Nanobody design against an Actinospica anti-sigma factor

The target is an anti-sigma factor from Actinospica, possibly a single domain of it: MAELTVLADKDYLPLARISAMQVAALLQLPLPQVADLRLAVDEACTTFLVAAPGRSVEPAAVSGGRLYLCYDRYPDHLLVTVRGAAPAMWPAQDELGWEMLQAVAASVGTEVADGIGTLTFIEPLEP

The starting nanobody, numbered sequentially along its chain: DVQLVESGGGLVQPGGSLRLSCAASESSSNFDYNAWYRQGPGEQRELVAVILASGKIRYADSVKGRFTISRDNAKNMVYLLMSNLRPEDTAVYYCNREPGGPWGQGTQVTVSS

In silico complex, binder last:
């Protein structure tokens, strides 16, 4: 239902937050659930920014510096996908953001292929 | 410029109870969540319990059934009632209300026989 690309940089996370709020508004989610979706998207994107400066291992030759967000609506849930160059040891499951993402989001999944990380989660929808 | 102050920690025997409190220095009703984190000796800080904006409450598996998070919006207070405490609950406990937001100094909880 919507896609956007932002630079993989903390200064551009507000655009991702706004996209989450706008998608939630299009789905007519109650305001508290809009806040939860925004938090989940913020934490998901932030996993790609962990230790971004001065990393000891960088993904080889990946086009990096961007995050791709995709929102796909299904009858009973919204699927959110965040993709980008995977930082070393991604996702850093010992970081506070990871635990918060697990608390706020449902069905969190991660995959790394060819240095590209893909993070997915769902937001349940009321029929 | 909101400061968070945790209190209510102390030394307690296994099986004991404590109630932690988190006060904000300014009254503010806007926050993404109300959460308690803890950090044990030599460990990373971990999420213990959270009340989300939607009102959903989540607990770490290690504390489920023993800890209760609650809030009093009129007093701008968040609480963590800890029951049936175990030595592995020994940690500094922190409250937090937004990602990247302020942390207090924490309150020490020590569970020791």

All structures and outcomes here reflect a model's prediction of the interface rather than laboratory measurement.

The first step, L52Y, ranks far worse than its parent, the starting design. The binder's L52, in CDR2, rests against target V104, and with tyrosine there the nanobody has no reliably predicted placement. The larger ring may not fit. The mutation is dropped.

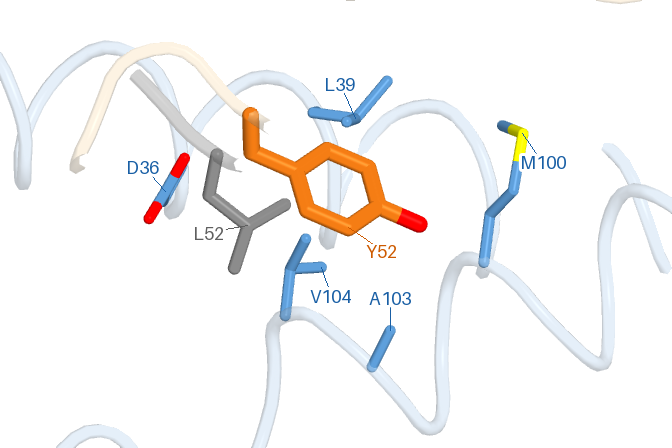
L52Y near target D36, L39, M100, A103 and V104, with the old side chain gray, the new one orange and target residues blue. Each close-up shows one of several predicted models, with close polar atoms joined by dashes; some don't hold up in repeat predictions, and the text doesn't count them.

Y33F with L52N is predicted to be strongly deleterious. In the parent, CDR1's Y33 lies against target L39 and M100, while L52 covers target V104. The variant finds no dependable binding mode, so the missing hydroxyl cannot be judged apart from the polar replacement for leucine.

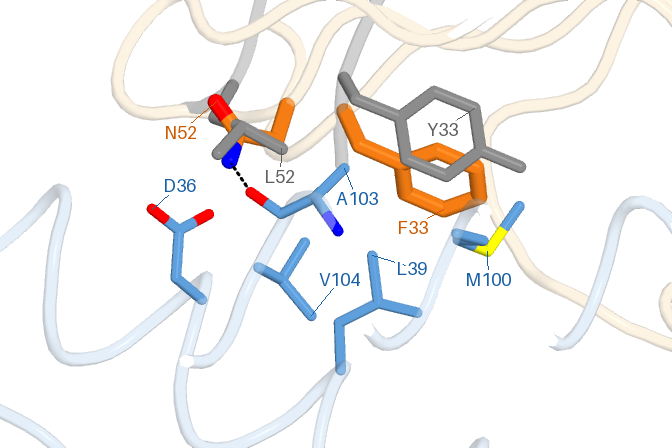
Y33F and L52N beside target L39, M100 and V104.

A53H, in CDR2, ranks worse. Histidine keeps alanine's backbone hydrogen bond to target D36 and adds contact with target P32 and A35, while the binder's L52 and S54 engage D36 further. These gains do not explain the decline, and alanine stays.

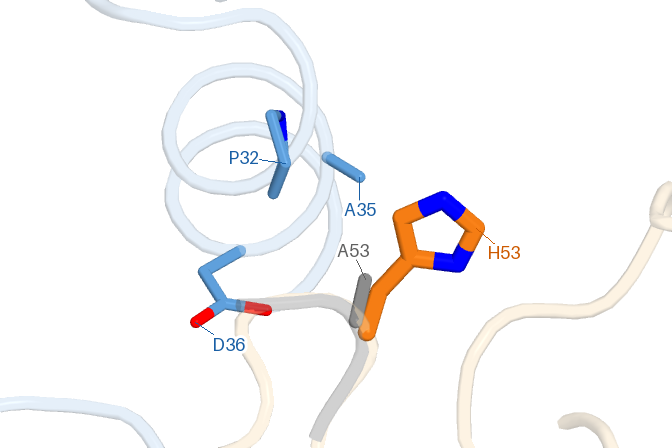
A53H with target P32, A35 and D36.

Together, R58K and P99T are predicted to be neutral. In CDR2, lysine still touches target A103 but loses arginine's hydrogen bond to its backbone. In CDR3, threonine trades proline's contact with target L39 for a hydrogen bond to target E43. The changes may cancel, and neither is kept.

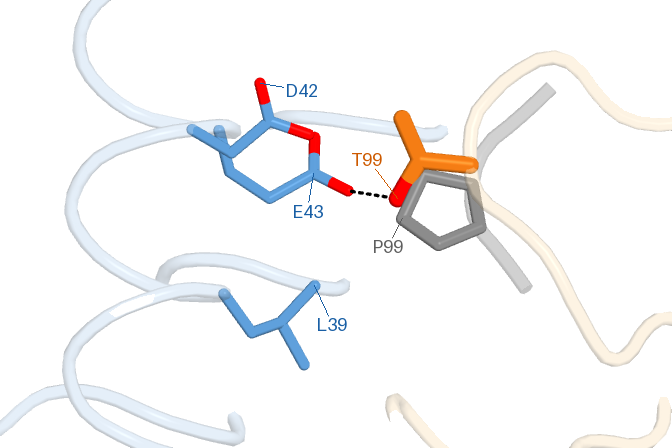
P99T near target L39, D42 and E43.

L52N with S54I is computed to be highly unfavorable. The parent's S54, in CDR2, touches target P32 and hydrogen-bonds to target D36, which isoleucine's side chain cannot do. The leucine against target V104 goes too, and the predicted complex is too uncertain to separate the effects.

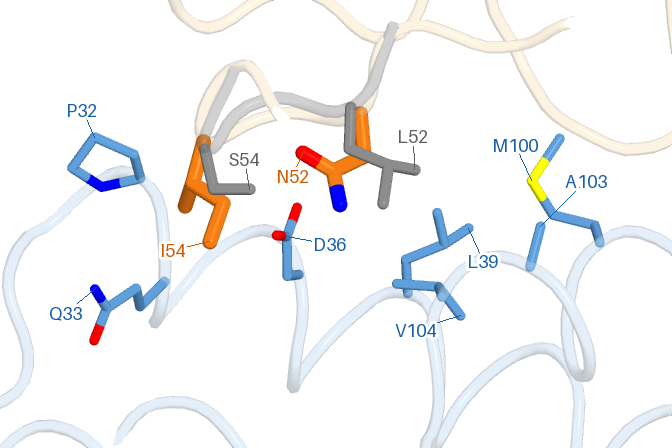
L52N and S54I laid onto the parent's pose, near target P32, D36 and V104.

L52G and S54P together rank far below the parent, with no settled docking. Glycine removes the side chain that meets target V104, while proline removes the hydroxyl facing target D36 and constrains the backbone. Either could disrupt CDR2.

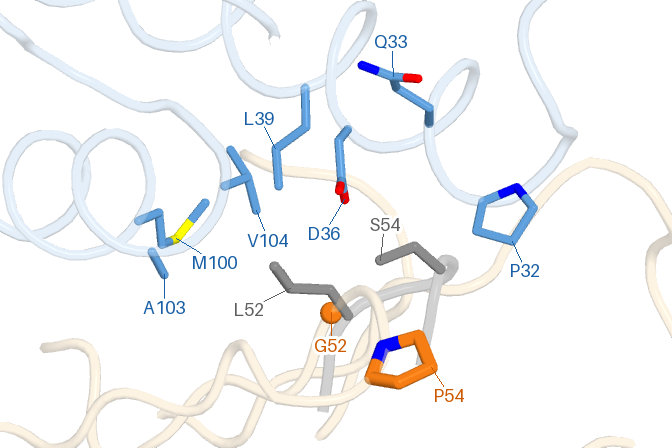
L52G and S54P with target P32, D36 and V104.

Y33Q paired with L52Y is predicted to be severely deleterious, again leaving the orientation unresolved. Glutamine replaces the ring that covers target L39 and M100, but L52Y alone already does comparable damage, so this says little about binder position 33.

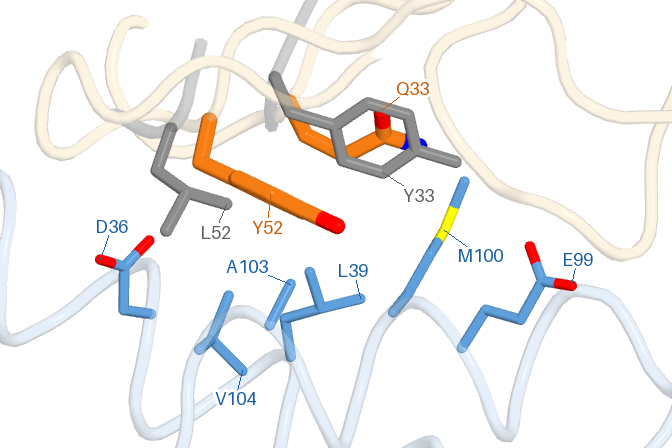
Y33Q and L52Y beside target L39, M100 and V104.

R58W ranks better and gives a new parent. Tryptophan stays against target A103 without arginine's backbone hydrogen bond, and its broad ring plausibly suits this small nonpolar residue. The surroundings shift too. Binder V50 moves from target M100 to A103, binder Y33 reaches target V104, and binder D32 reaches target A35. Binder R45 leaves target L96, and binder A53 loses its hydrogen bond to target D36.

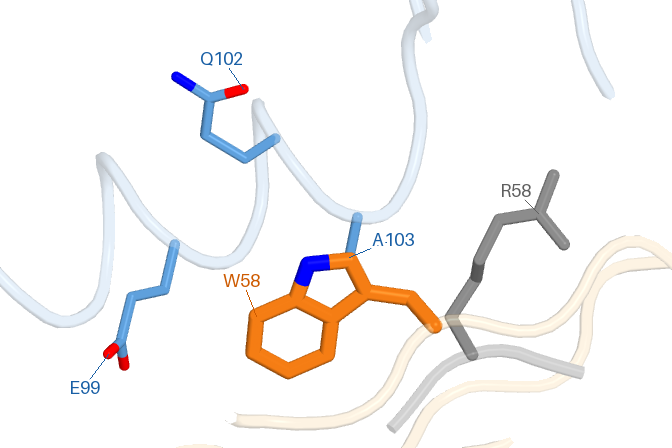
R58W near target E99, Q102 and A103.

On this parent, D32Y with V50L is computed to be unfavorable. In CDR1, tyrosine merely leans on target R38, where aspartate forms a salt bridge and also touches target A35. In CDR2, leucine meets target M100 instead of A103, and binder Y33 loses target V104. Either the lost charge or the added bulk could be responsible.

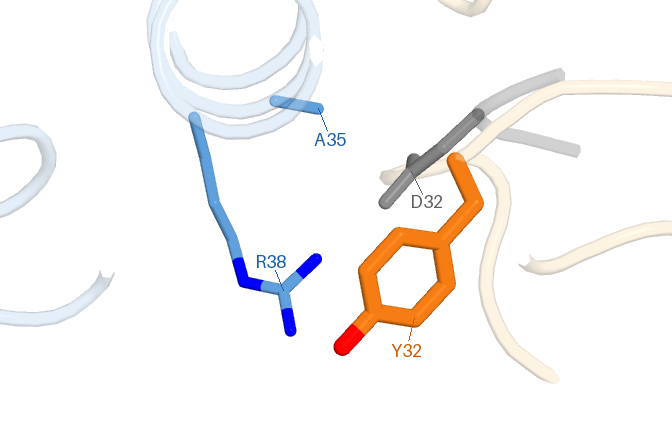
D32Y with target A35 and R38.

D32T with S54T ranks about level with the parent and is not retained. T32 makes no lasting contact, giving up the salt bridge to target R38. T54 preserves serine's hydrogen bonds to target D36 and adds contact with target Q33, while binder F31 reaches target L31. These gains may offset the loss.

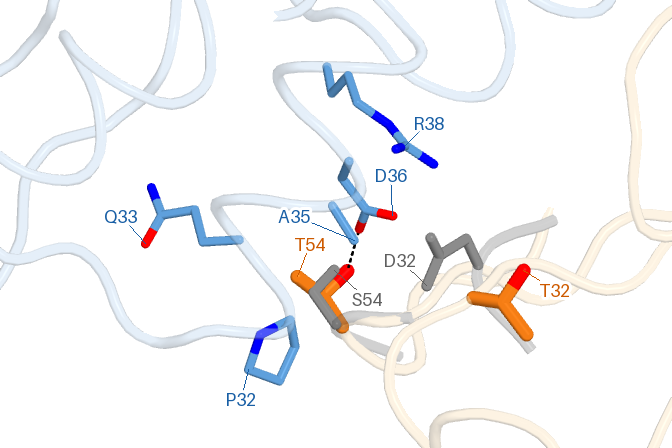
D32T and S54T near target P32, Q33, A35, D36 and R38.

Y33L ranks worse. Tyrosine spans target L39 and V104 in this parent, whereas leucine meets L39 and M100. Binder P99 also loses target L39, and binder E98 comes close to the like-charged target D42. The aromatic ring seems to seat the nanobody better on this hydrophobic patch.

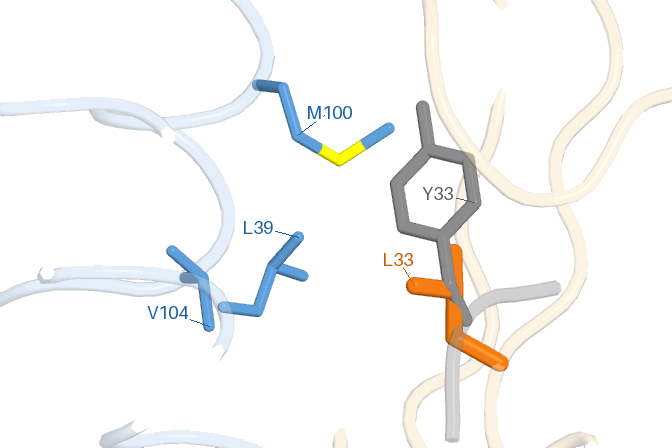
Y33L with target L39, M100 and V104.

D32T combined with K56N is predicted to be strongly deleterious, and no convincing complex emerges. The salt bridge to target R38 goes, along with a CDR2 lysine that only grazes target D36 and E123. Since D32T is tolerated alongside S54T, the lysine's charge may matter more than its light contact suggests, though K56N is not tested alone.

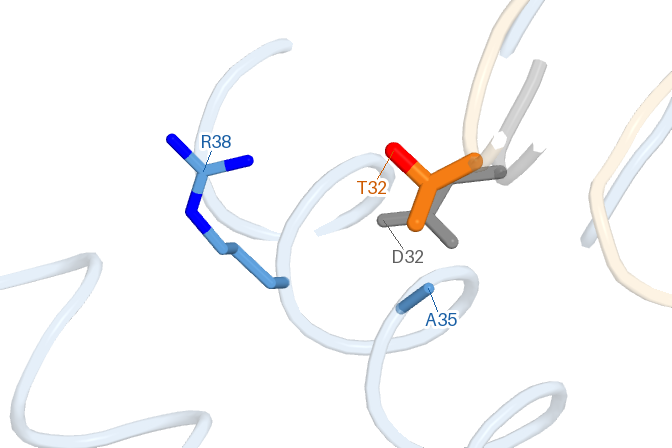
D32T beside target A35 and R38.

D32S with S54D ranks far worse, with no trustworthy placement. Serine cannot keep the salt bridge to target R38, and aspartate puts a negative charge where the parent hydrogen-bonds to target D36. Repulsion is a likely contributor, although the pair leaves it unproven.

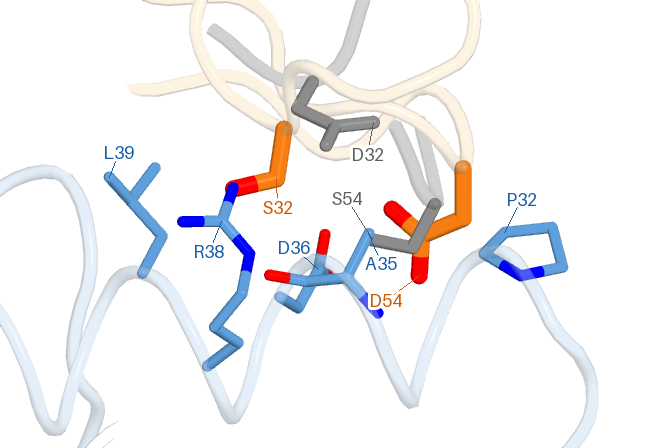
D32S and S54D laid onto the parent's pose, near target P32, D36 and R38.

V50I is computed to be highly unfavorable. Like leucine before it, isoleucine contacts target M100 instead of A103. Framework L47 loses target M100, and the binder's Y33 and D32 lose target V104 and A35, respectively. One extra carbon appears enough to unsettle a close fit, so valine stays.

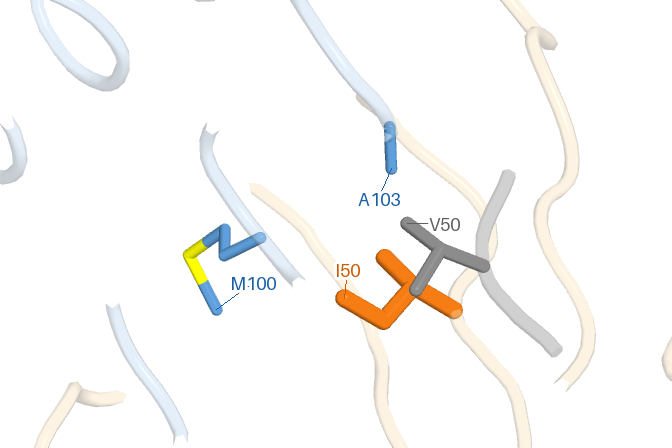
V50I with target M100 and A103.

L52K with S54A falls far down the ranking, its binding mode undetermined. The parent's L52 lies against target D36 and V104, and its S54 hydrogen-bonds to D36. Lysine might pair with that acid, but it brings charge beside a nonpolar residue, while alanine lacks the hydroxyl.

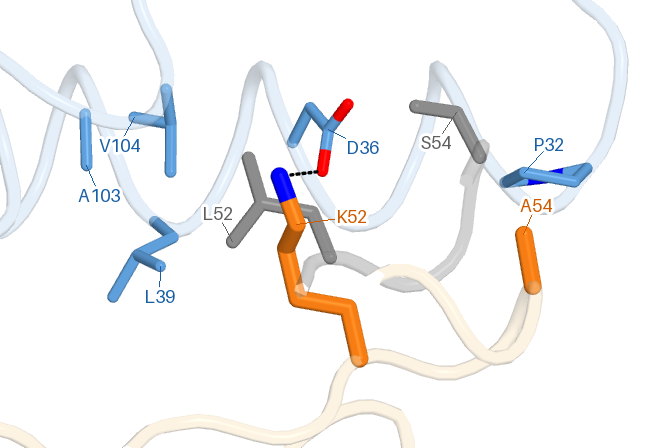
L52K and S54A near target P32, D36 and V104.

N30S with P99R is predicted to be beneficial, and both mutations carry forward. Binder position 30, in CDR1, makes no persistent contact before or after. Proline touches target L39, E43 and M100, whereas arginine forms a salt bridge with E43 and lies against target L96 and G97. That charge pairing is the likelier source of the gain, though it is not isolated. The improvement comes despite binder D32 losing its salt bridge to target R38.

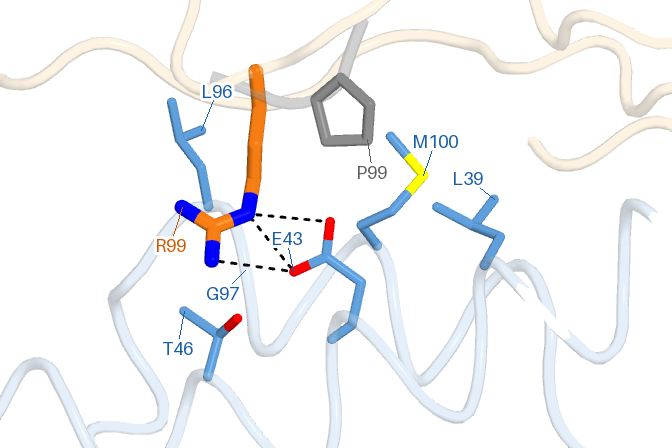
P99R near target L39, E43, L96, G97 and M100.

K56R with G100W is computed to be favorable and becomes the parent. Neither old residue holds a stable contact. R56 now forms a salt bridge with target D36 and a hydrogen bond to the backbone of target V104. W100 extends CDR3 over target T46 and the loop residues V57, E58 and P59. Binder R99 loses some packing but keeps its salt bridge. Both mutations plausibly contribute.

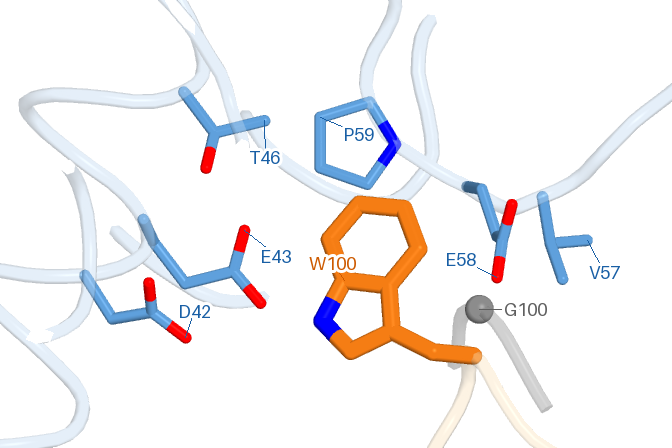
G100W with target T46, V57, E58 and P59.

R56E with W100Y ranks far worse. Glutamate loses arginine's bonds to target D36 and V104, and carries the same charge as D36. Tyrosine no longer reaches the target loop and only brushes target D42, E43 and T46. Backbone hydrogen bonds from binder A53 and S54 to target D36 return, evidently without compensating. Both mutations are dropped.

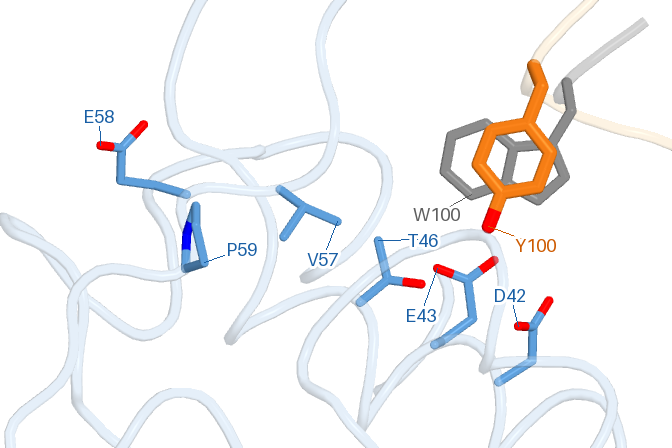
W100Y near target E43, T46, V57, E58 and P59.

The best design carries N30S, K56R, R58W, P99R and G100W. It ranks far better than the start, with a confidently predicted interface: DVQLVESGGGLVQPGGSLRLSCAASESSSSFDYNAWYRQGPGEQRELVAVILASGRIWYADSVKGRFTISRDNAKNMVYLLMSNLRPEDTAVYYCNRERWGPWGQGTQVTVSS

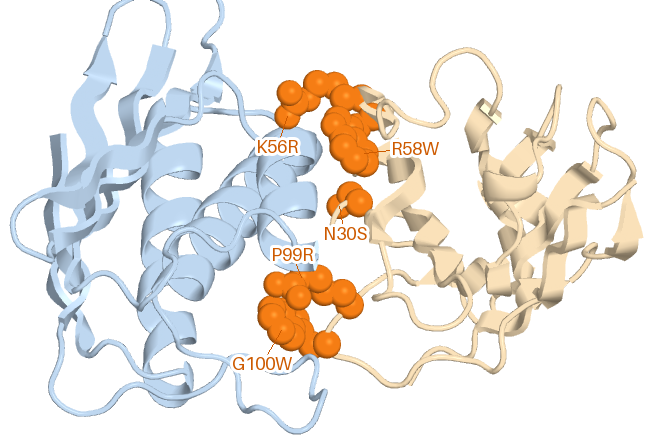
The whole final complex, with the target pale blue, the binder pale orange and side chains that differ from the start as orange spheres.

The predictions favor a closely fitted hydrophobic center on the target's helical residues L39, M100, A103 and V104. On the binder, that means aromatic Y33 and W58, compact V50, and L52. Framework Y37 and R45 cover target L96, and framework L47 meets target E99 and M100. Around this center, the target's acids suit positive or hydrogen-bonding partners: binder R56 and a small hydroxyl side chain at 54 for target D36, and binder R99 for target E43. Binder W100 extends the interface to target T46 and the V57–P59 loop. Support for R56, R99 and W100 comes only from paired mutations, and the salt bridge to target R38 appears dispensable in some backgrounds.

The predictions argue against enlarging binder V50, putting histidine at 53 or swapping Y33 for leucine. Every variant that replaces binder L52 ranks far worse, although only tyrosine is tested alone. Acidic side chains at binder positions 54 and 56, facing target D36, also look best avoided.